Scientist: The surface our binder covers is a leucine-rich helical face, with neighbouring strands and loops, on a PD(D/E)XK endonuclease domain-containing protein from Alphaproteobacteria.

The target sequence, possibly a single domain, is: MLTKLSSLQSGTLGELLAVARLNSLGHAAYISPEGAPGHDVIVVVAGRSLSIEVKTRQFLNRASEITRWPVDMKTKGDADFFLFIELDLRSLAPTFYLLTNAQARETYKNHVGGGSCIPPQVRQRVAPNDFSALNA

The starting design, a 94-residue minibinder, is: MSADEAWEEFLEEAELIVEALRNNPNRPLFVVAIARRAQDVQRRVIRRRFRRYGRSSRRSRSSRRRFFRRFDRRSDFADRRVDRLERQVERRAR

Structure prediction before any mutation:
């Protein structure tokens, strides 16, 4: 039976998968320098550098095992986009959900101990693996 | 429209890596292998852009070298992330 990855392992893999996918779709994207302030990924769209905050969660059997994408809106709430990743641990294949800042805030619920974006609400607002919001 | 060929090749390679390591007790090692393959996608795609950049314009040799240096810097950031992940996996295996 597969063992879950640490948050560092899944987070790092998610960021690398995001950059790989964005570049394969023709977007100029790169991982921010380690230790730099700001967000995890930068994408250049129409000559502008836009920020993407990447949050990765994993599942062993069903995507419904993912009940939250924790998001610190105090420190990360100014990202241009949020990219939520579902990692299927059986294949390490990602499913991407790209939301604008406004869309992410519509899925956000503040709780004691920190807030999160709610997966059913995320899935209702955007199609999986749809990056067309970058062209709007 | 079909996904980029490099991404589809990555997905196929990832399946093979996961299957080959299915019974490996140090399962985080396939995470490192997958991460390196994902970085290879980025390199292949950017190199195709570099070839198109040089072929489709009257660009000088120095202009091409500047473009390639930016590519190297972006790759270095990702490579360092993968290297740090690998060291962490190796420490936990001890």

How do they meet?

Colleague: All three binder helices reach the target, mixing hydrophobic packing with hydrogen bonds and salt bridges. Every structure and binding change we discuss is a computational prediction, not an observation.

Scientist: What does F30A do, in the binder's second helix?

Colleague: It scores above the starting design and becomes the current lead. Phe30 rests against the target's Leu92, which alanine only grazes, and the binder's Arg81 loses a hydrogen bond to the backbone of target Ser32. Lost contacts don't explain a gain, though the ring may be too bulky here.

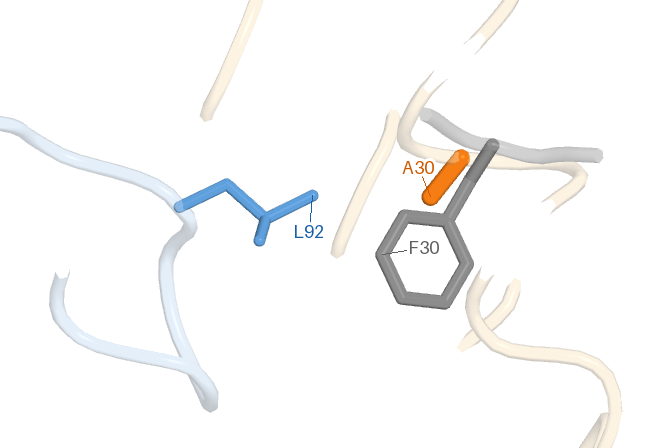
F30A beside target Leu92, with the old side chain gray, the new one orange and target residues blue. These views use one predicted model apiece and draw its polar contacts as dashes; some don't hold up in repeat predictions, and the text doesn't count them.

Scientist: And R81S, in the third helix?

Colleague: That mutant ranks lower than the current lead. Arg81 forms a salt bridge with the target's Glu15, whereas serine merely brushes the target's Thr12 and Ile31. A short, neutral side chain cannot replace that charge pairing, which probably accounts for the drop.

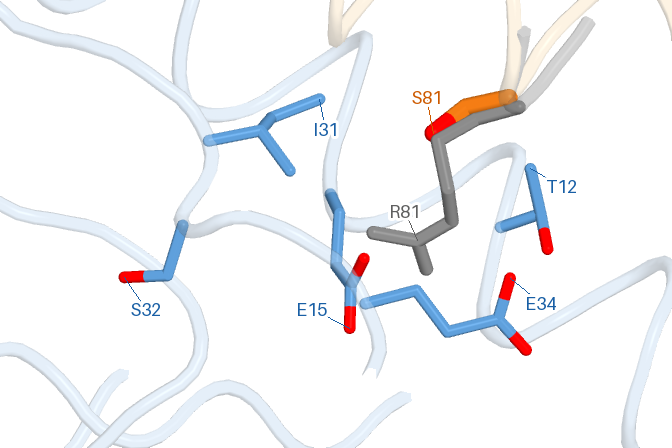
R81S with target Thr12, Glu15 and Ile31.

Scientist: How about I46A, in the second helix?

Colleague: It is predicted to be tolerated, with no real gain, so the current lead stays. Ile46 only skims the target's Asn23, and alanine makes no lasting contact. Contacts shift elsewhere, but this side chain seems to contribute little.

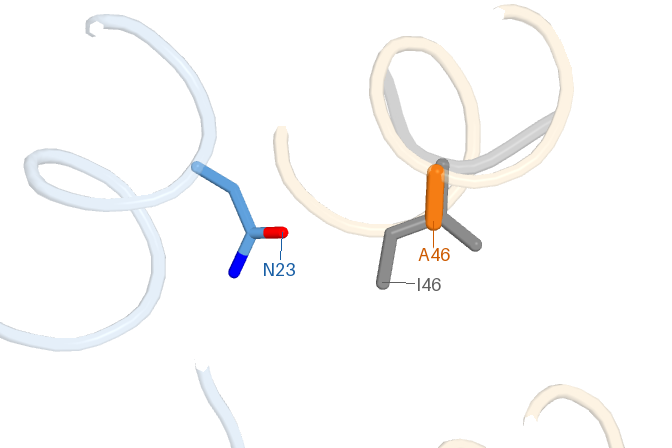
I46A next to target Asn23.

Scientist: What if A3P and R81D come together?

Colleague: The pair scores far below the current lead, and the binder cannot be placed reliably. Ala3, in the first helix, had lain against the target's Ser24, and Arg81 had paired with its Glu15. Aspartate could repel that glutamate, while proline could disturb the start of the helix. Their effects can't be separated.

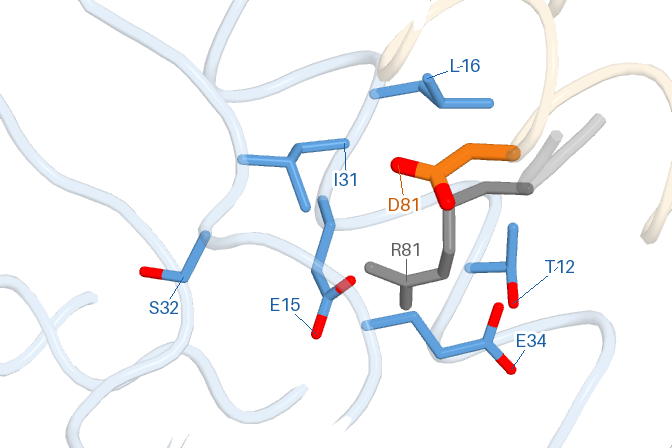
R81D among target Thr12, Glu15, Leu16 and Ile31.

Scientist: And R81M with Q88K?

Colleague: This mutant is also far inferior by the score, with no trustworthy bound structure. Methionine has length but lacks the charge to pair with target Glu15. Lysine puts a charge where Gln88, further along the third helix, had leaned on target Leu8. Either edit could be responsible.

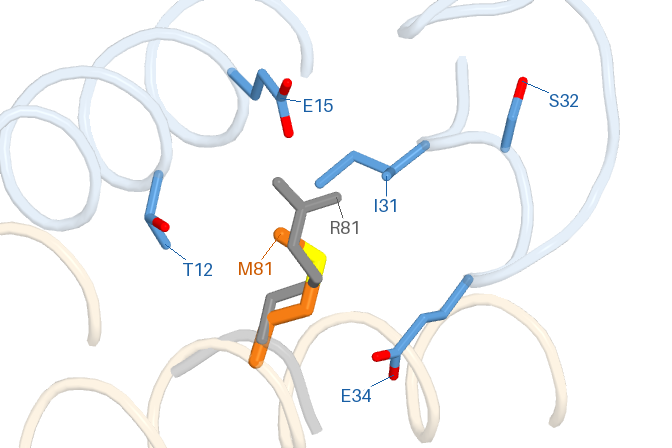
R81M near target Thr12, Glu15 and Ile31.

Scientist: What happens with V31L, in the second helix?

Colleague: It is predicted to be severely damaging. Val31 nestles among the target's Leu5, Leu13 and Leu92, but with leucine there is no dependable binding arrangement. Both side chains are hydrophobic, so I infer a problem of size or shape: this spot may have no room for an extra carbon.

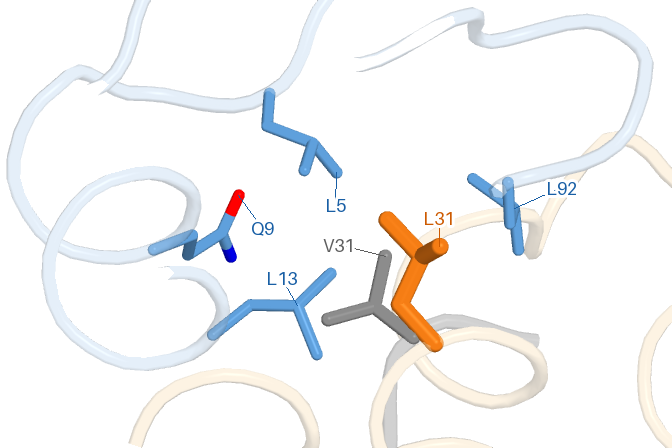
V31L with target Leu5, Gln9, Leu13 and Leu92.

Scientist: Suppose we combine V18Q, V31Q and F77Y?

Colleague: That ranks far lower, and the binder's placement becomes uncertain. In the current lead, Val18 of the first helix meets target Ser91, Val31 sits among the target's leucines, and Phe77 of the third helix covers target Pro33. A longer, polar glutamine plausibly fits those leucines poorly, but no edit is isolated.

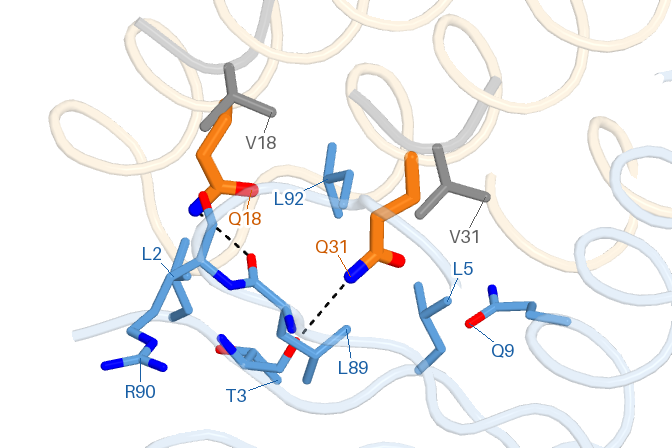
V18Q and V31Q with target Leu2, Leu5, Leu89, Arg90 and Leu92.

Scientist: What about V82W, in the third helix?

Colleague: It scores far below the current lead and yields no convincing complex. Val82 fits against the target's Leu16. Tryptophan is much bulkier and probably prevents the helix from settling onto that surface.

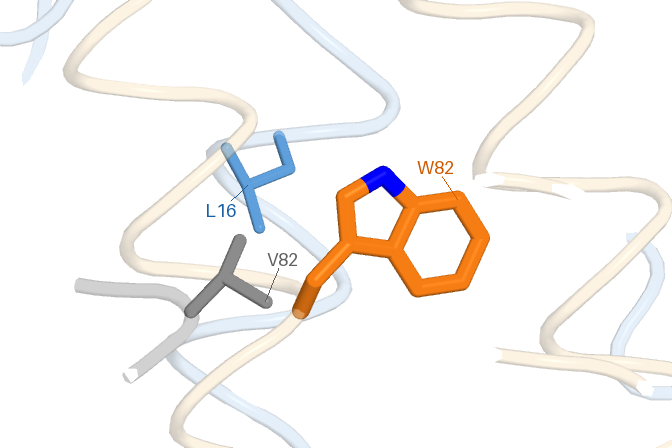
V82W beside target Leu16, with the mutant laid onto the earlier design's pose.

Scientist: How does V31A fare?

Colleague: It is superior by the score and becomes the current lead. Alanine keeps the packing on target Leu5 but gives up that on Leu13 and Leu92. Nearby, the binder's Arg27 gains a backbone-to-backbone hydrogen bond with target Thr3, and its Pro28 now meets target Lys4. Further off, binder Ala3 gains target Leu25, while binder Gln88 loses target Leu8. The smaller side chain seems to let the second helix sit closer to the target's N-terminal segment, consistent with leucine crowding this spot.

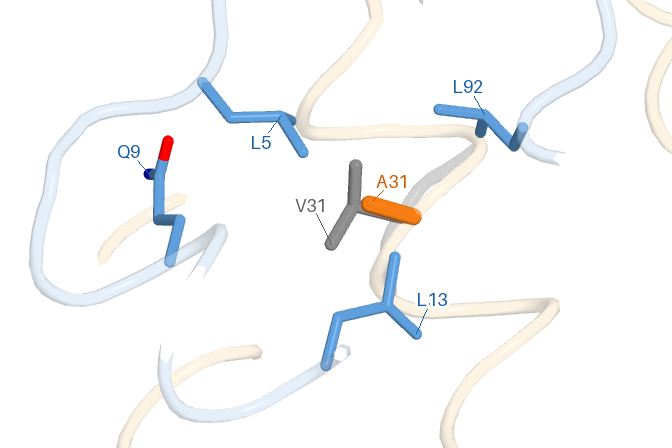
V31A among target Leu5, Gln9, Leu13 and Leu92.

Scientist: And P28S, A31G and A78G together?

Colleague: They rank about level with the current lead and aren't carried forward. Pro28 lies across the target's Thr3, Lys4, Leu5 and Gln9; serine trades that for a hydrogen bond to Gln9. Gly31 gives up packing on target Leu5 and only grazes Leu13 and Leu92. Position 78, in the third helix, hardly reaches the target either way. Gains and losses may cancel.

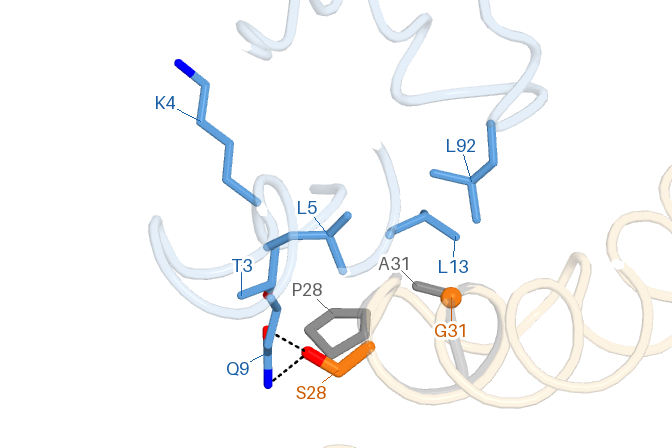
P28S and A31G with target Thr3, Lys4, Leu5, Gln9, Leu13 and Leu92.

Scientist: What comes of A38E with F67E?

Colleague: The combination is predicted to be very damaging, leaving no credible placement. Ala38, in the second helix, sits just off the target's Leu16, Leu17 and Ala20, a nonpolar patch where burying glutamate should be costly. Phe67, in the third helix, has no persistent target contact, but replacing it might unsettle the binder's own fold.

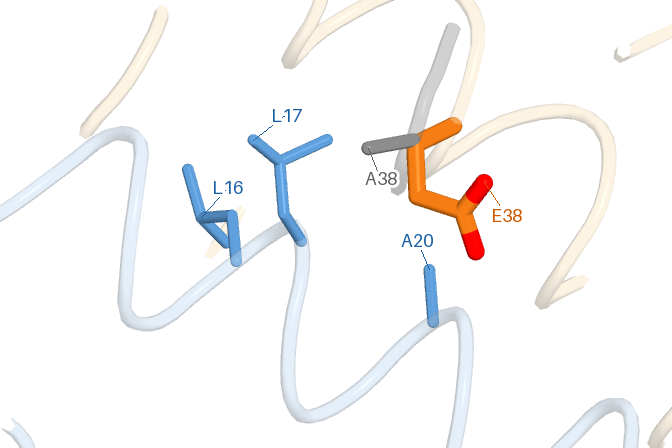
A38E facing target Leu16, Leu17 and Ala20, with the mutant laid onto the earlier design's pose.

Scientist: What does F77A do?

Colleague: It scores about the same, so the current lead stands. The ring's packing on target Pro33 disappears, while binder Gln88 regains target Leu8. An aromatic side chain appears dispensable here.

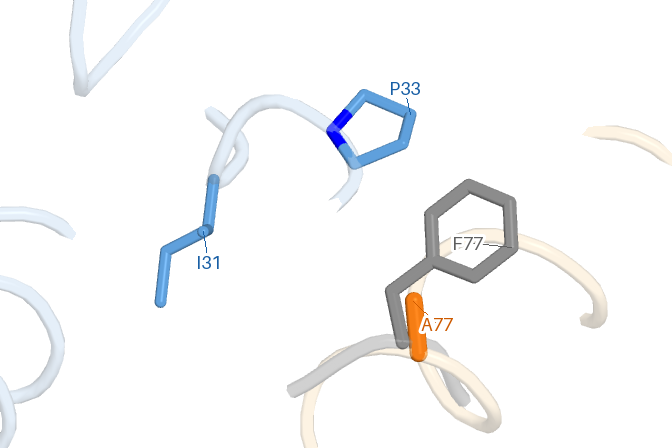
F77A near target Ile31 and Pro33.

Scientist: And W7K with R81K?

Colleague: That mutant ranks far lower, with no reliable docked structure. Trp7, in the first helix, spreads across the target's Ala20, Arg21, Pro94 and Phe96. Arg81 here bonds to the target's Thr12 as well as Glu15. Lysine preserves the charge at 81 but cannot imitate a broad ring at 7, so I suspect W7K, though this pair can't establish that.

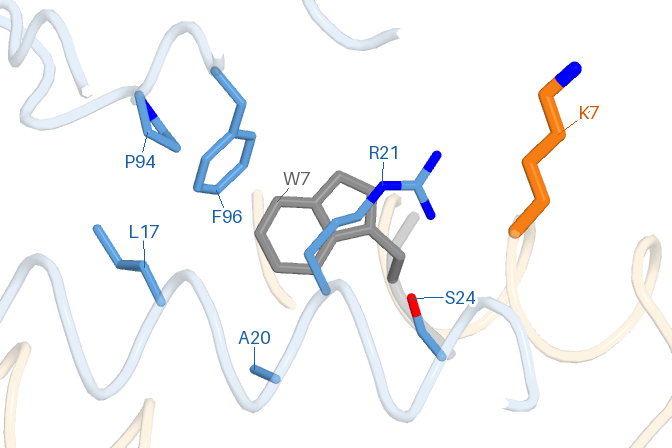
W7K with target Ala20, Arg21, Pro94 and Phe96, the mutant laid onto the earlier design's pose.

Scientist: How about I34V, R49E and F77Y?

Colleague: Together they are far inferior by the score. The binder's Val34 still meets target Leu92, and its Tyr77 still covers target Pro33. Glu49, in the second helix, loses arginine's hydrogen bond to the backbone of target Asn23. Binder Arg74 gains target Pro33, but the contacts of binder Arg27 and Pro28 with target Thr3 and Lys4 vanish. The charge reversal may matter, although the blame can't be assigned.

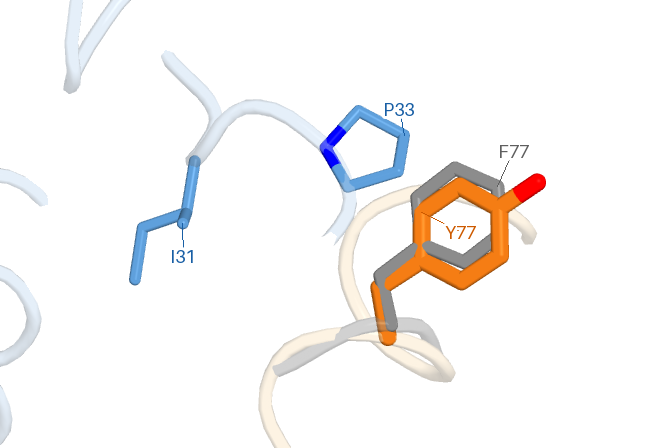
F77Y beside target Ile31 and Pro33.

Scientist: What about D4A with Q88N?

Colleague: This pair is predicted to be advantageous and becomes the current lead. Gln88 only brushes target Gln9, whereas the shorter asparagine hydrogen-bonds to it and rests on target Leu8. Binder Val89 also comes against Gln9. In the first helix, Ala4 gives up aspartate's salt bridge with target Arg21 and just skims Ser24, while binder Ala3 and Trp7 lose target Leu25 and Pro94, respectively. Better seating of the third helix could outweigh those losses, but neither edit can be credited alone.

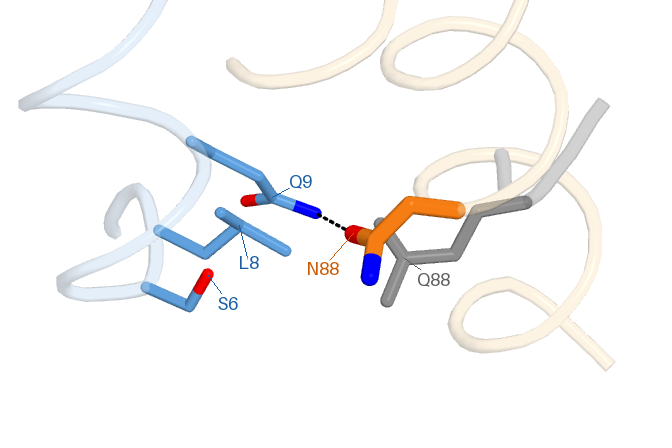
Q88N with target Ser6, Leu8 and Gln9.

Scientist: And R74H, in the third helix?

Colleague: It is essentially unchanged by the score and isn't kept. Histidine lies against the target's Tyr30 just as arginine does, and binder Arg81 recovers its hydrogen bond to the backbone of target Ser32. Position 74 seems to supply packing more than charge.

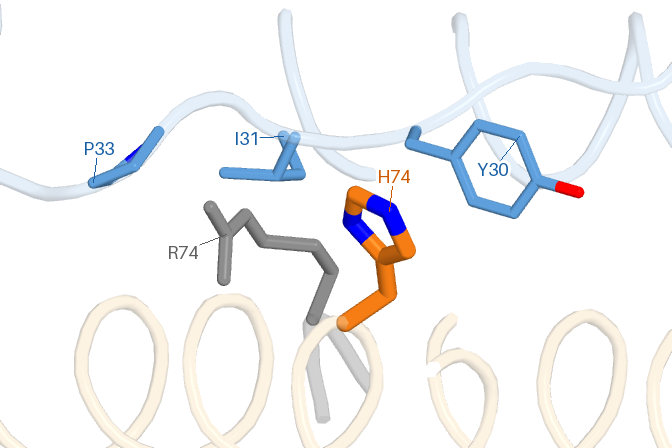
R74H near target Tyr30, Ile31 and Pro33.

Scientist: What does R81K do by itself?

Colleague: It is predicted to be tolerated, leaving the current lead in place. Lysine keeps both the salt bridge with target Glu15 and the packing on target Ile31. A long, positive side chain apparently suffices. That also points toward W7K as the trouble in the earlier pair, although the surrounding design differs.

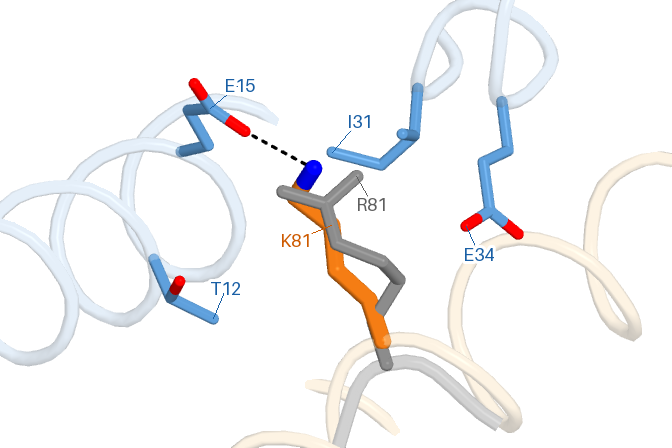
R81K with target Thr12, Glu15, Ile31 and Glu34.

Scientist: And R49K?

Colleague: It ranks alongside the current lead without replacing it. Arg49 hydrogen-bonds to the target's Asn23 and to the backbone there and at His27, while lysine holds no stable contact. The binder's Gln42 gains a hydrogen bond to the backbone of target Ala29, which may compensate. So losing Arg49's bonds probably doesn't, by itself, explain the drop for the mutant containing R49E.

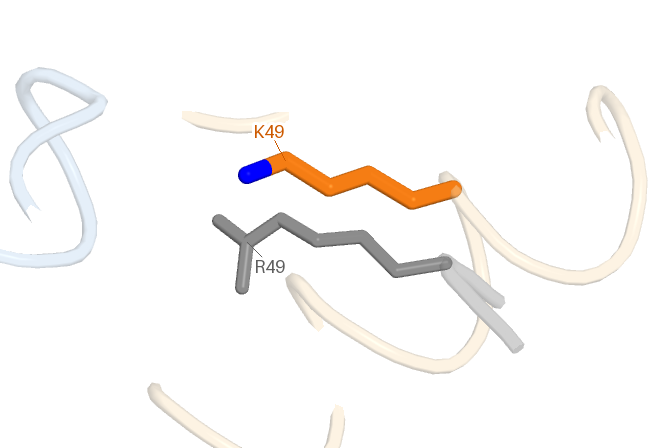
R49K, with the old binder laid onto the new pose and no target residue close enough to be drawn.

Scientist: How do R59V, R74H and F77R fare together?

Colleague: They score above the current lead and take its place. Phe77 has no consistent target contact by this stage, but arginine hydrogen-bonds to the backbone of target Ile31 and lies along Pro33. His74 adds target Val19 to its contact with Tyr30, and binder Gln42 bonds to target Asn23. Position 59, in a loop, stays clear of the target. R74H alone was neutral, so F77R is a plausible contributor, though R59V or the combination could matter.

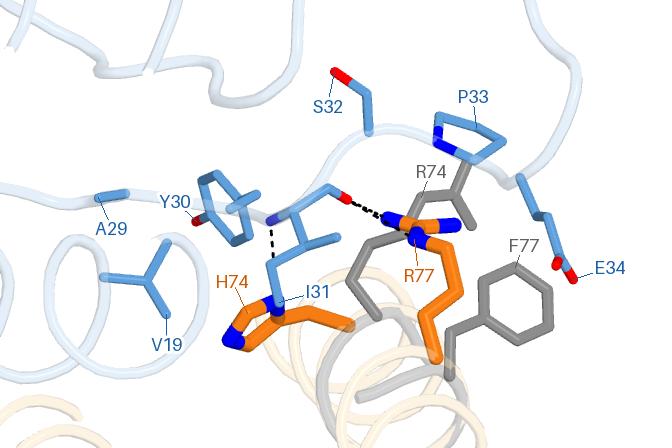
R74H and F77R with target Val19, Tyr30, Ile31 and Pro33.

Scientist: Which design comes out best overall?

Colleague: That one, carrying D4A, F30A, V31A, R59V, R74H, F77R and Q88N. It ranks far higher than the start, and its interface is predicted with confidence.

Its sequence is: MSAAEAWEEFLEEAELIVEALRNNPNRPLAAVAIARRAQDVQRRVIRRRFRRYGRSSRVSRSSRRRFFRRFDRHSDRADRRVDRLERNVERRAR

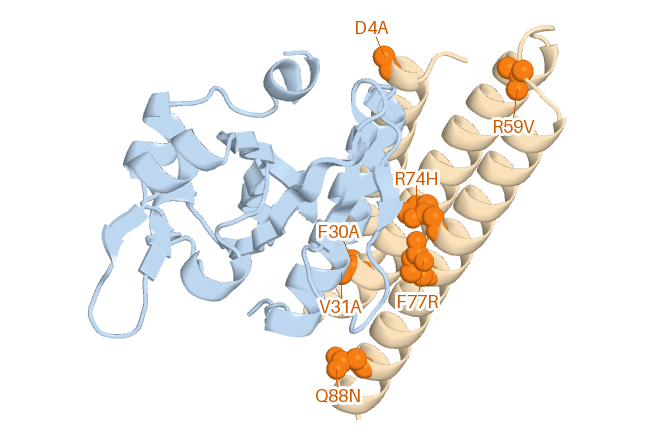
The whole final complex, with the target pale blue, the binder pale orange and side chains that differ from the start as orange spheres.

Scientist: So what does this target want from a binder?

Colleague: The predictions favor small side chains at binder positions 30 and 31, beside the target's Leu5 and Leu92, with the binder's Arg27 and Pro28 lying along the target's N-terminal segment. They favor arginine or lysine at 81 to pair with target Glu15, and a compact hydrophobic residue at 82 against target Leu16. Trp7 looks worth keeping over the target's Ala20, Arg21 and Phe96.

Asparagine at 88, bonding to target Gln9, and arginine at 77, reaching the backbone of target Ile31, belong to favored combinations, though neither is assessed alone. Positions 46, 49 and 74 tolerate some substitution.

The predictions argue most directly against extra bulk at 31 or 82 and a short, neutral residue at 81. With less certainty, since those edits come in groups, they also disfavor lysine at 7 and acidic residues at 38, 49 or 81.